Mutating a minibinder against a bacterial phosphotransferase

The target is a phosphotransferase from Pseudomonadota, or possibly one domain of it.

Target sequence: MLEKREWASLIPHAGTMCLLDEVMDWDATRLHARSASHLRPDNPLRADGMLHAVNLCEYAAQAMAVHGALRGRQAGGPAQPGLLVALRDVVLRVERIDDLPRRLQVHVECLIAMPGSLQYGFRVEHRGSLLASGRAAVMLQQGR

Starting minibinder sequence: MSLLARLLQIMYDSMDPEEKKKFIKGEHPENLIFIGFNVYEKAKEAGFSEDEADEIVREAMKNKIEKYKKRRKKR

Computed backbone of the complex, before any changes:
């Protein structure tokens, strides 16, 4: 398990926009993170007191960014920041998440790695029930 | 708020209920997030503020959704 200070400097999201709390486990292909930030009133993604479930895609994107950063640091290669450029196959099982009483469990898995791009699968769960799943394309920004 | 988070909000707000249902079934319009990033970057390069760039993105996404809906109805 990694506390926030062990990974948060690796991604550009800061303050209340850093949505994840802990990295529970990760390896070369996957990462599991958790968060209670959906319950915080100062969550910047709230609109009119509600946090729409579409925002789980941002949670997943941050988990992908952390996974890419940790993986790159472990490999000793040059840093390659990534940009999520496509979402597909998104399923949302709920409409809002601001009133879910336990932590969100965020899972991302790198399914395909190609020069300059990555394909991730993601799913977000609450108490063992699926809230959201989907696929994401990440473009690596190394100038290629 | 990150650029992706704003694009997600703009995208979802640009969809009527029918398009939202298609999105949550994995049948969303082609590459709206990619379009949003490109339009935003071009607007910022042209000197538009963040708010102005967001509005330009909103119009581009709405236009793309409407074109997609028209193609789908012609089948």
């Amino acid at each position: 398990m990694l506390e926030k200070r062990e990974w948060a400097s690796l991604i550009p999201h800061a303050g209340t926009m850093c949505l994840l709390d802990e990295v529970m486990d990760w390896d070369a292909t996957r990462l599991h993170a958790r968060s209670a930030s959906h319950l915080r009133p100062d969550n910047p993604l709230r609109a009119d007191g509600m946090l729409h479930a579409v925002n789980l895609c941002e949670y997943a994107a941050q988990a992908m960014a952390v996974h890419g950063a940790l993986r790159g640091r472990q490999a000793g290669g040059p840093a390659q920041p990534g940009l999520l450029v496509a979402l597909r196959d998104v399923v949302l099982r709920v409409e809002r998440i601001d009133d879910l009483p336990r932590r969100l469990q965020v899972h991302v898995e790198c399914l395909i790695a190609m020069p300059g791009s990555l394909q991730y699968g993601f799913r977000v769960e609450h108490r063992g029930s699926l809230l959201a799943s989907g696929r994401a394309a990440v473009m690596l920004q190394q100038g290629r | 708020m990150s650029l992706l988070a704003r694009l997600l909000q703009i995208m979802y707000d640009s969809m009527d209920p029918e398009e939202k249902k298609k999105f949550i079934k994995g049948e969303h319009p082609e590459n709206l997030i990619f379009i949003g990033f490109n339009v935003y970057e071009k607007a910022k390069e042209a000197g538009f503020s963040e708010d102005e760039a967001d509005e330009i993105v909103r119009e581009a996404m709405k236009n793309k959704i409407e074109k997609y809906k028209k193609r789908r109805k012609k089948r």

All structures here are computed models, and all binding outcomes are predictions drawn from them, not measurements.

In simulations of the complex, the I24W variant is predicted to bind about as favorably as the starting design. I24, in the binder's second helix, rests against L92 in a target loop. Tryptophan keeps that contact and reaches the target's V94 and E95. Elsewhere, the binder's Q9 gains hydrogen bonds to the target's N55 and to the backbone of L45, and the binder's I33 meets the target's L87. The extra contact brings no clear benefit, so the starting design remains the running best.

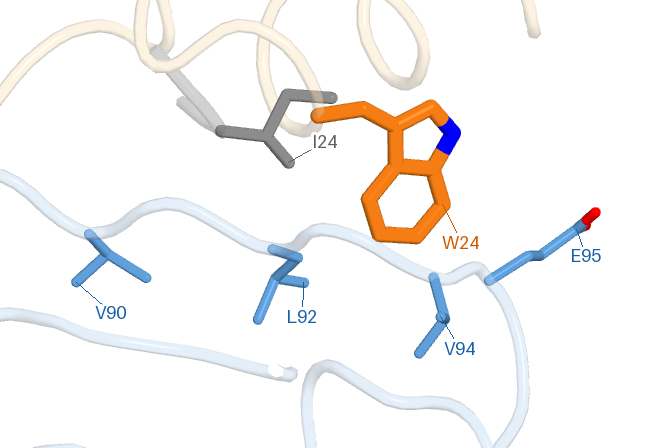
I24W near the target's V90, L92, V94 and E95, with the old side chain gray, the new one orange and target residues blue. Each close-up shows one of several predicted models, with close polar atoms joined by dashes; the text counts only contacts that most of the models share.

If I24R is made instead, the binder is predicted to bind better. Arginine still lies against the target's L92, and it adds a backbone hydrogen bond to that residue and a salt bridge to E95. The binder's H28 gains a hydrogen bond to the target's V90 backbone, and the Q9 bonds appear again. Arginine plausibly fits because its long stem can cover a leucine while its charged tip meets a glutamate. I24R joins the running best.

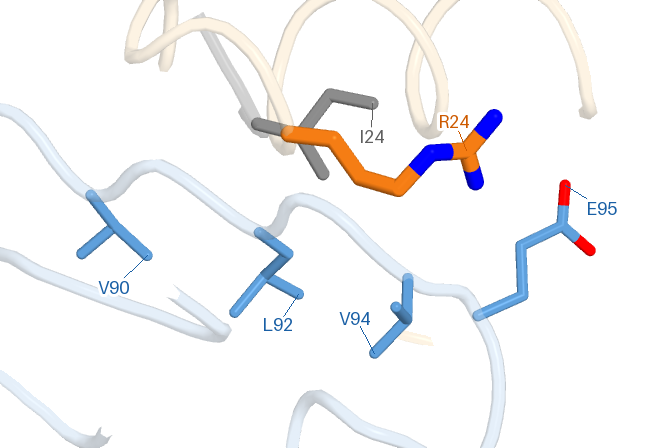
I24R with the target's V90, L92, V94 and E95.

Predicted affinity for the Q9A, E30N variant stays about the same. Alanine in the binder's first helix gives up the Q9 hydrogen bonds to the target's L45 and N55. Asparagine, in the loop before the third helix, loses the E30 salt bridge to the target's R88 but still touches it and keeps a backbone hydrogen bond to L87. These polar side-chain contacts seem dispensable, perhaps because water competes for them. Neither mutation is kept.

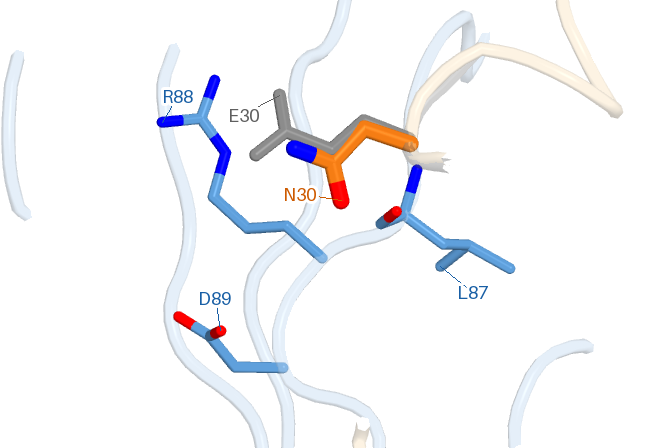
E30N with the target's L87, R88 and D89.

E30N alone is modeled as essentially no change from the running best. Again the salt bridge to the target's R88 goes, while contact with R88 and the backbone bond to L87 remain. With the mutation isolated, we can infer that the charge here contributes little. E30 stays.

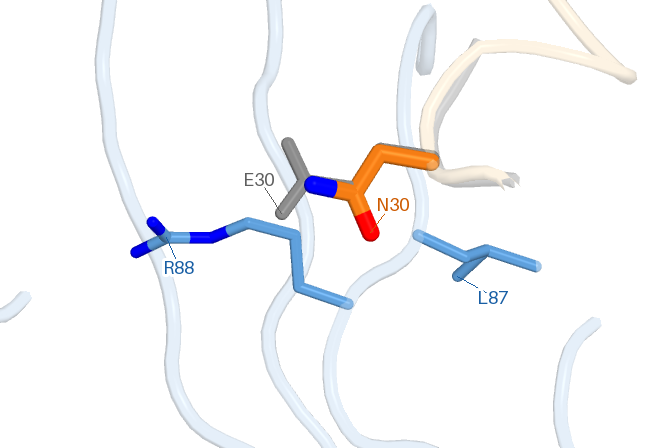
E30N with the target's L87 and R88.

L8W and M11S, when placed in the running best, shift predicted binding very unfavorably. L8, in the binder's first helix, sits against C57 and E58 of a target helix. Tryptophan instead contacts the target's L45, A47, H52, V54 and N55, and the binder adopts a different pose. Serine loses the faint contact of M11 with the target's V54. The large ring may not fit the leucine's place, though the two mutations cannot be separated. Both are dropped.

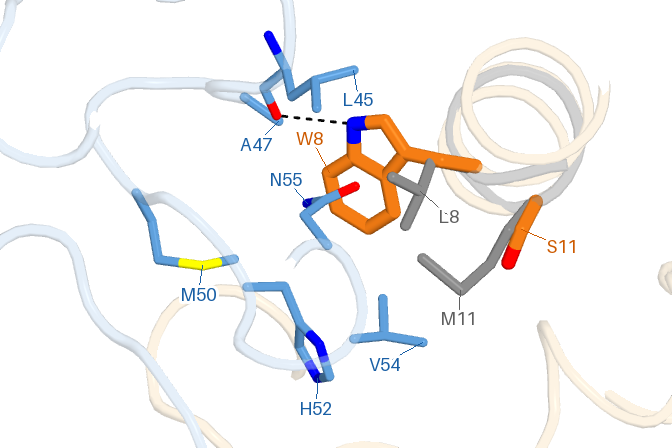
L8W and M11S, with the old binder laid onto the new pose, near the target's L45, A47, H52, V54 and N55.

L8K probably impairs binding severely, according to the prediction. The model cannot place this binder on the target with confidence, so there are no new contacts to read. Although the target's E58 is close enough to suggest a salt bridge, the position may be too enclosed to accept a charge. L8 stays.

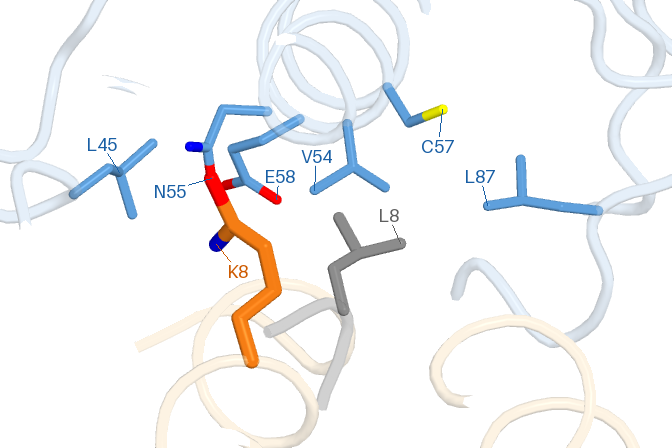
L8K with the target's V54, N55, C57, E58 and L87.

In simulations, the K25L variant is predicted to bind less favorably than the running best. K25, in the binder's second helix, only grazes the target's V90 and V91, and leucine only grazes L87. The binder also loses the Q9 hydrogen bonds and the contact of H28 with the target's L87. So little happens at position 25 itself that the effect may be indirect, through how the binder sits. K25 stays.

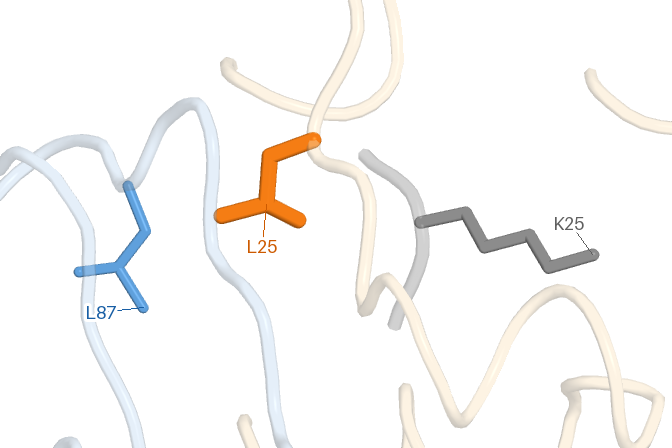
K25L near the target's L87, with the old binder laid onto the new pose.

If L8M is made, the binder is expected to bind far worse. Methionine still touches the target's C57 but loses E58. It is hydrophobic and close to leucine in size, yet unbranched and more flexible. Taken with the tryptophan and lysine designs, this suggests that leucine's shape matters as well as its greasiness. L8M is discarded.

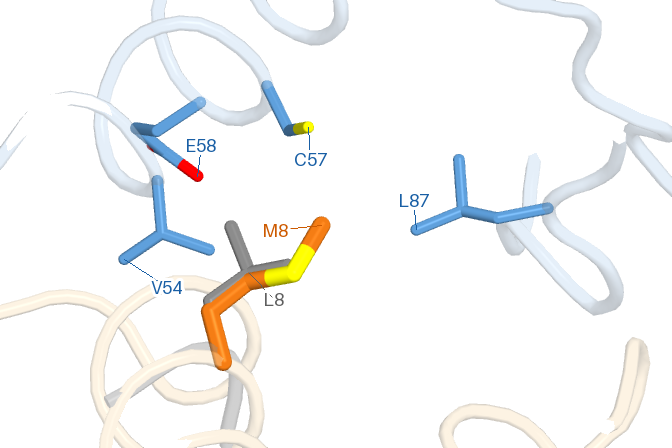
L8M with the target's V54, C57, E58 and L87.

Predicted affinity for the F23P, F34I variant goes down sharply, and the model finds no reliable placement for it. F23, in the binder's second helix, had bridged the target's V54, V90 and L92. F34, in the third helix, had touched the target's V85 and M139 and made a backbone hydrogen bond to V85. Proline removes the aromatic ring and can break a helix, while isoleucine branches close to the backbone, which helices tolerate less well. Either could be responsible, and neither is kept.

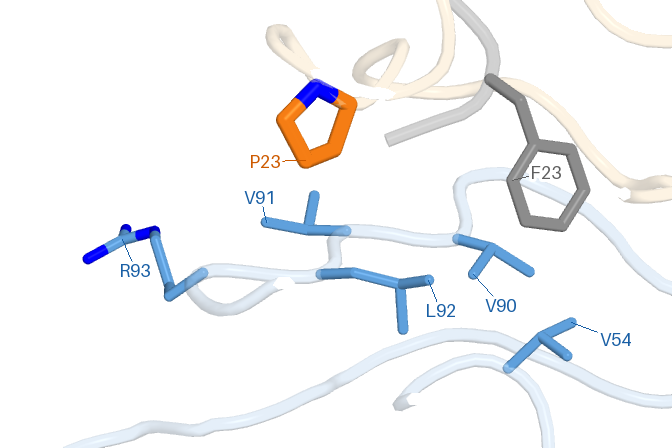
F23P near the target's V54, V90, V91 and L92, with the variant laid onto the earlier design's pose.

H28L is a predicted regression from the running best. From the binder loop between the second and third helices, H28 lies against the target's L87, R88 and V90 and hydrogen bonds to the V90 backbone. Leucine holds none of these contacts. A flat, polar ring seems to suit this spot, where hydrophobic side chains and exposed backbone lie together. H28 stays.

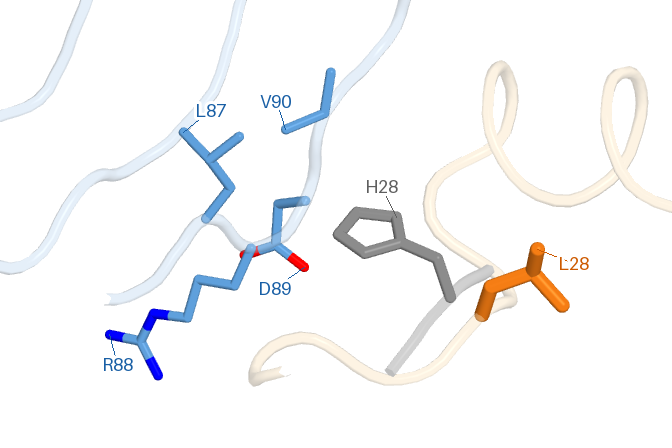
H28L with the target's L87, R88, D89 and V90.

E30Q and F34L, when placed in the running best, shift computed binding unfavorably. Glutamine still touches the target's R88 but loses both the salt bridge and the backbone hydrogen bond to L87. Leucine keeps the backbone bond to the target's V85 but not the phenylalanine's side-chain contacts with V85 and M139. Since E30N shed the salt bridge harmlessly, the lost charge is an unlikely explanation. The pair is not kept.

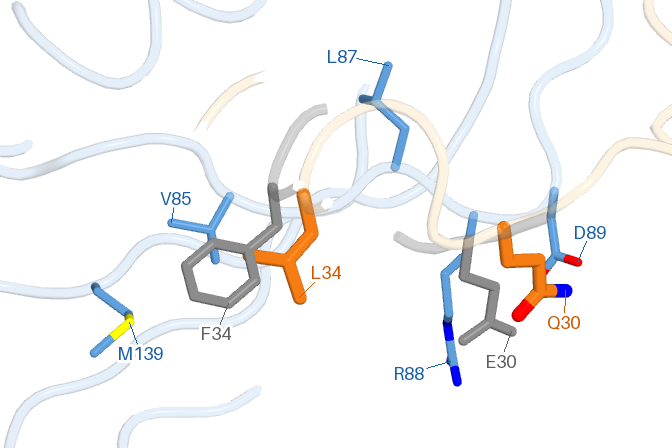
E30Q and F34L with the target's V85, L87, R88 and M139.

F34L alone probably improves binding, going by the model. Leucine gives up the target's M139 but this time keeps both the backbone bond and the side-chain contact with V85, and the binder's I33 now touches V85 too. The smaller residue may let the third helix settle against the target's strand. This also points to E30Q as the liability in the previous design, perhaps through the lost backbone bond. F34L joins I24R in the running best.

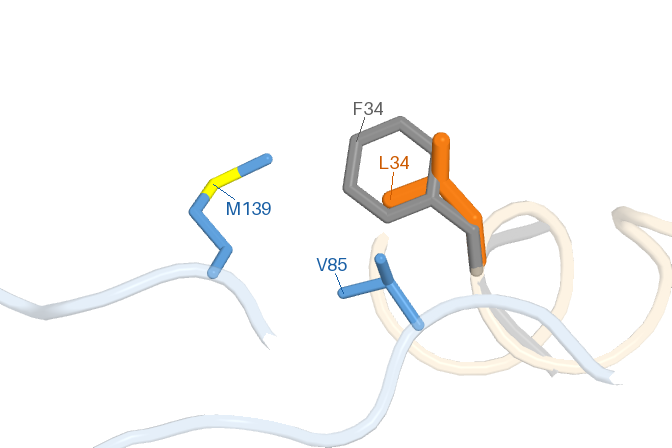
F34L with the target's V85 and M139.

In simulations, the F37Y, K64Y variant is predicted to bind more favorably than the running best. Y37, in the binder's third helix, rests on the target's L83 just as phenylalanine did. Position 64, in the fourth helix, makes no lasting contact with the target as either lysine or tyrosine. The contacts do not explain the gain, and neither mutation can be credited alone. Both are carried forward.

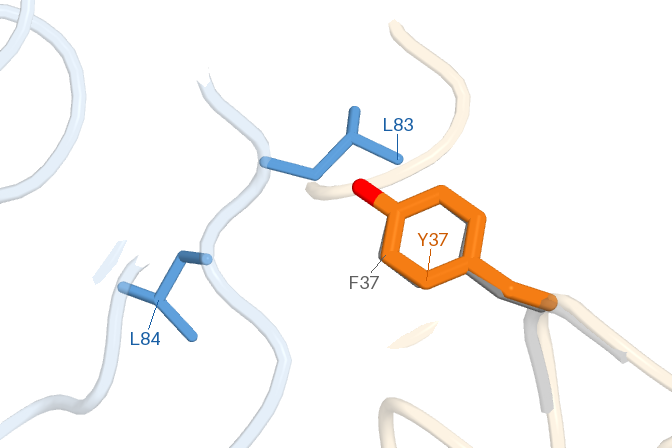
F37Y with the target's L83 and L84.

If R24W and H28E are made, the binder is predicted to bind far worse. Tryptophan loses the arginine's hold on the target's L92 and its salt bridge, only brushing E95. Glutamate loses all the histidine's contacts with the target's L87, R88 and V90. The pose shifts, and the backbone bonds from the binder's G26 and E30 to the target's V90 and L87 disappear. Earlier designs favored arginine and histidine here, so both mutations may contribute. Neither is kept.

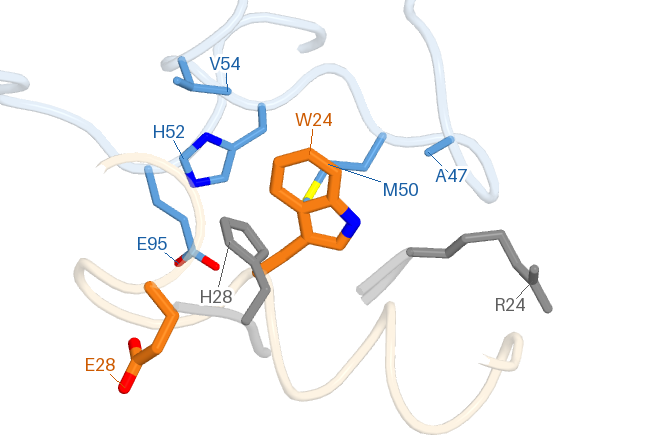
R24W and H28E, with the old binder laid onto the new pose, near the target's A47, H52, V54 and E95.

Predicted affinity for the I33A variant goes down steeply. I33, in the binder's third helix, covers L84 and V85 on the target's strand, and alanine is too short to stay in touch with either. Because this is the only mutation, it is good evidence that the model relies on hydrophobic bulk here. I33 stays.

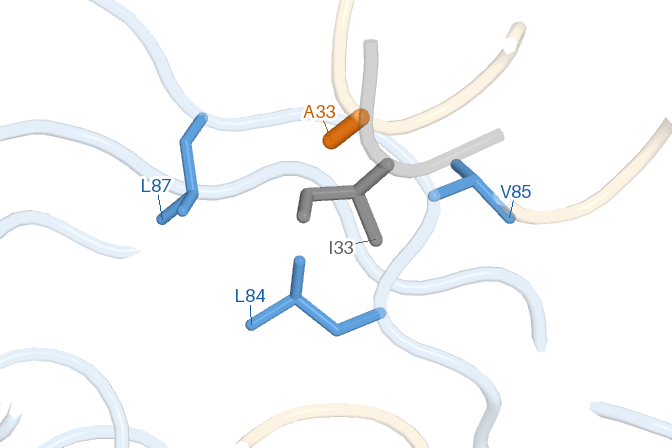
I33A with the target's L84, V85 and L87.

M1I with I33Y is a large predicted regression from the running best. At the binder's N-terminus, isoleucine touches the target's L45 as methionine did. Tyrosine still reaches the target's L84 and V85, but the backbone bonds from the binder's E30 and L34 to the target's L87 and V85 are lost. The ring may prop the binder away from the strand, although M1I cannot be ruled out. Both are dropped.

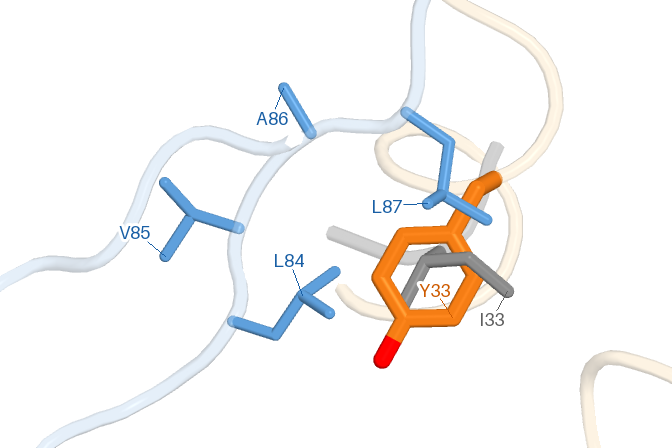
I33Y with the target's L84, V85, A86 and L87.

L4W and Y12F, when placed in the running best, shift modeled binding very unfavorably. Both lie in the binder's first helix. Tryptophan adds the target's E58 and A61 to the leucine's contact with L84, and phenylalanine adds H52 to the tyrosine's contact with V54. Meanwhile, the binder's S2 loses its hydrogen bond to the target's E58, Q9 loses its bond to L45, and I33 leaves L84. Crowding by the tryptophan is plausible, but the missing tyrosine hydroxyl could also matter. Neither mutation is kept.

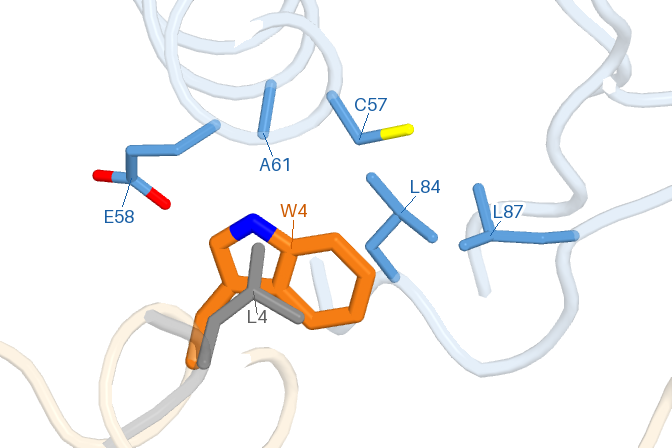
L4W with the target's C57, E58, A61 and L84.

F23Y with I33M probably impairs binding greatly, the model suggests. Tyrosine keeps the phenylalanine's contacts with the target's V54, V90 and L92, but brings a hydroxyl into hydrophobic surroundings. Methionine leaves the target's L84 and V85 for L87. The binder's H28 also loses the target's L87 and R88, and the binder's E30 comes close to the target's like-charged D89. Either mutation could be behind these changes, and both are discarded.

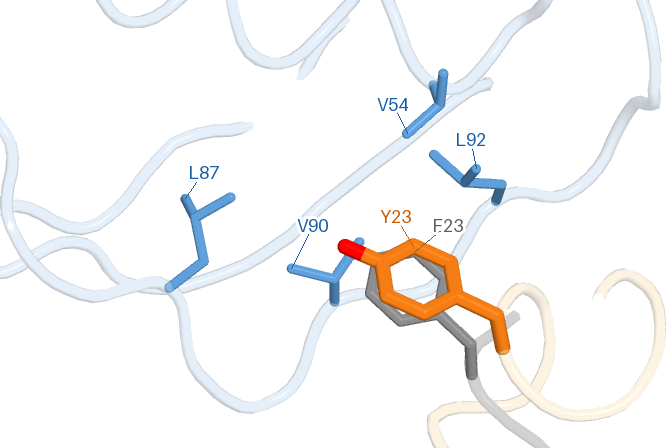
F23Y with the target's V54, L87, V90 and L92.

The best design overall carries I24R, F34L, F37Y and K64Y. It is predicted to bind far better than the starting design, and its interface is modeled with confidence.

Final sequence: MSLLARLLQIMYDSMDPEEKKKFRKGEHPENLILIGYNVYEKAKEAGFSEDEADEIVREAMKNYIEKYKKRRKKR

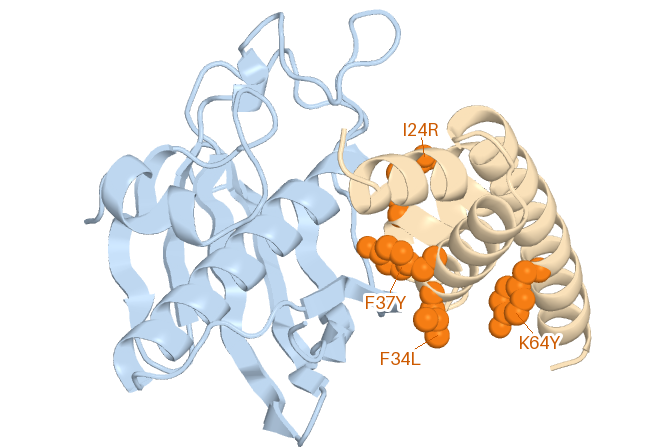
The whole final complex, with the target pale blue, the binder pale orange and the side chains that differ from the start as orange spheres.

The predictions favor a binder with closely fitted hydrophobic side chains. The clearest cases are leucine at binder position 8, against the target's C57 and E58, and isoleucine at 33, over its L84 and V85. Leucine is preferred to phenylalanine at 34, beside the target's V85. F23 between the target's V54, V90 and L92, L4 on its L84, and Y12 on its V54 also look worth keeping, though they were changed only in pairs. An aromatic ring at 37 covers the target's L83, with tyrosine tested only in combination with Y64.

The predictions also favor following the target's exposed backbone from V85 to L92, through backbone hydrogen bonds from binder positions 24, 26, 30 and 34. Along that stretch they prefer histidine at 28 and arginine at 24, which reaches the target's E95. The Q9 hydrogen bonds and the charge on E30 appear optional. What the predictions disfavor is changing the size, shape or charge at 8 and 33, putting leucine at 25 or 28 or glutamine at 30, and adding bulk that gains contacts while disturbing the pose or the backbone bonds.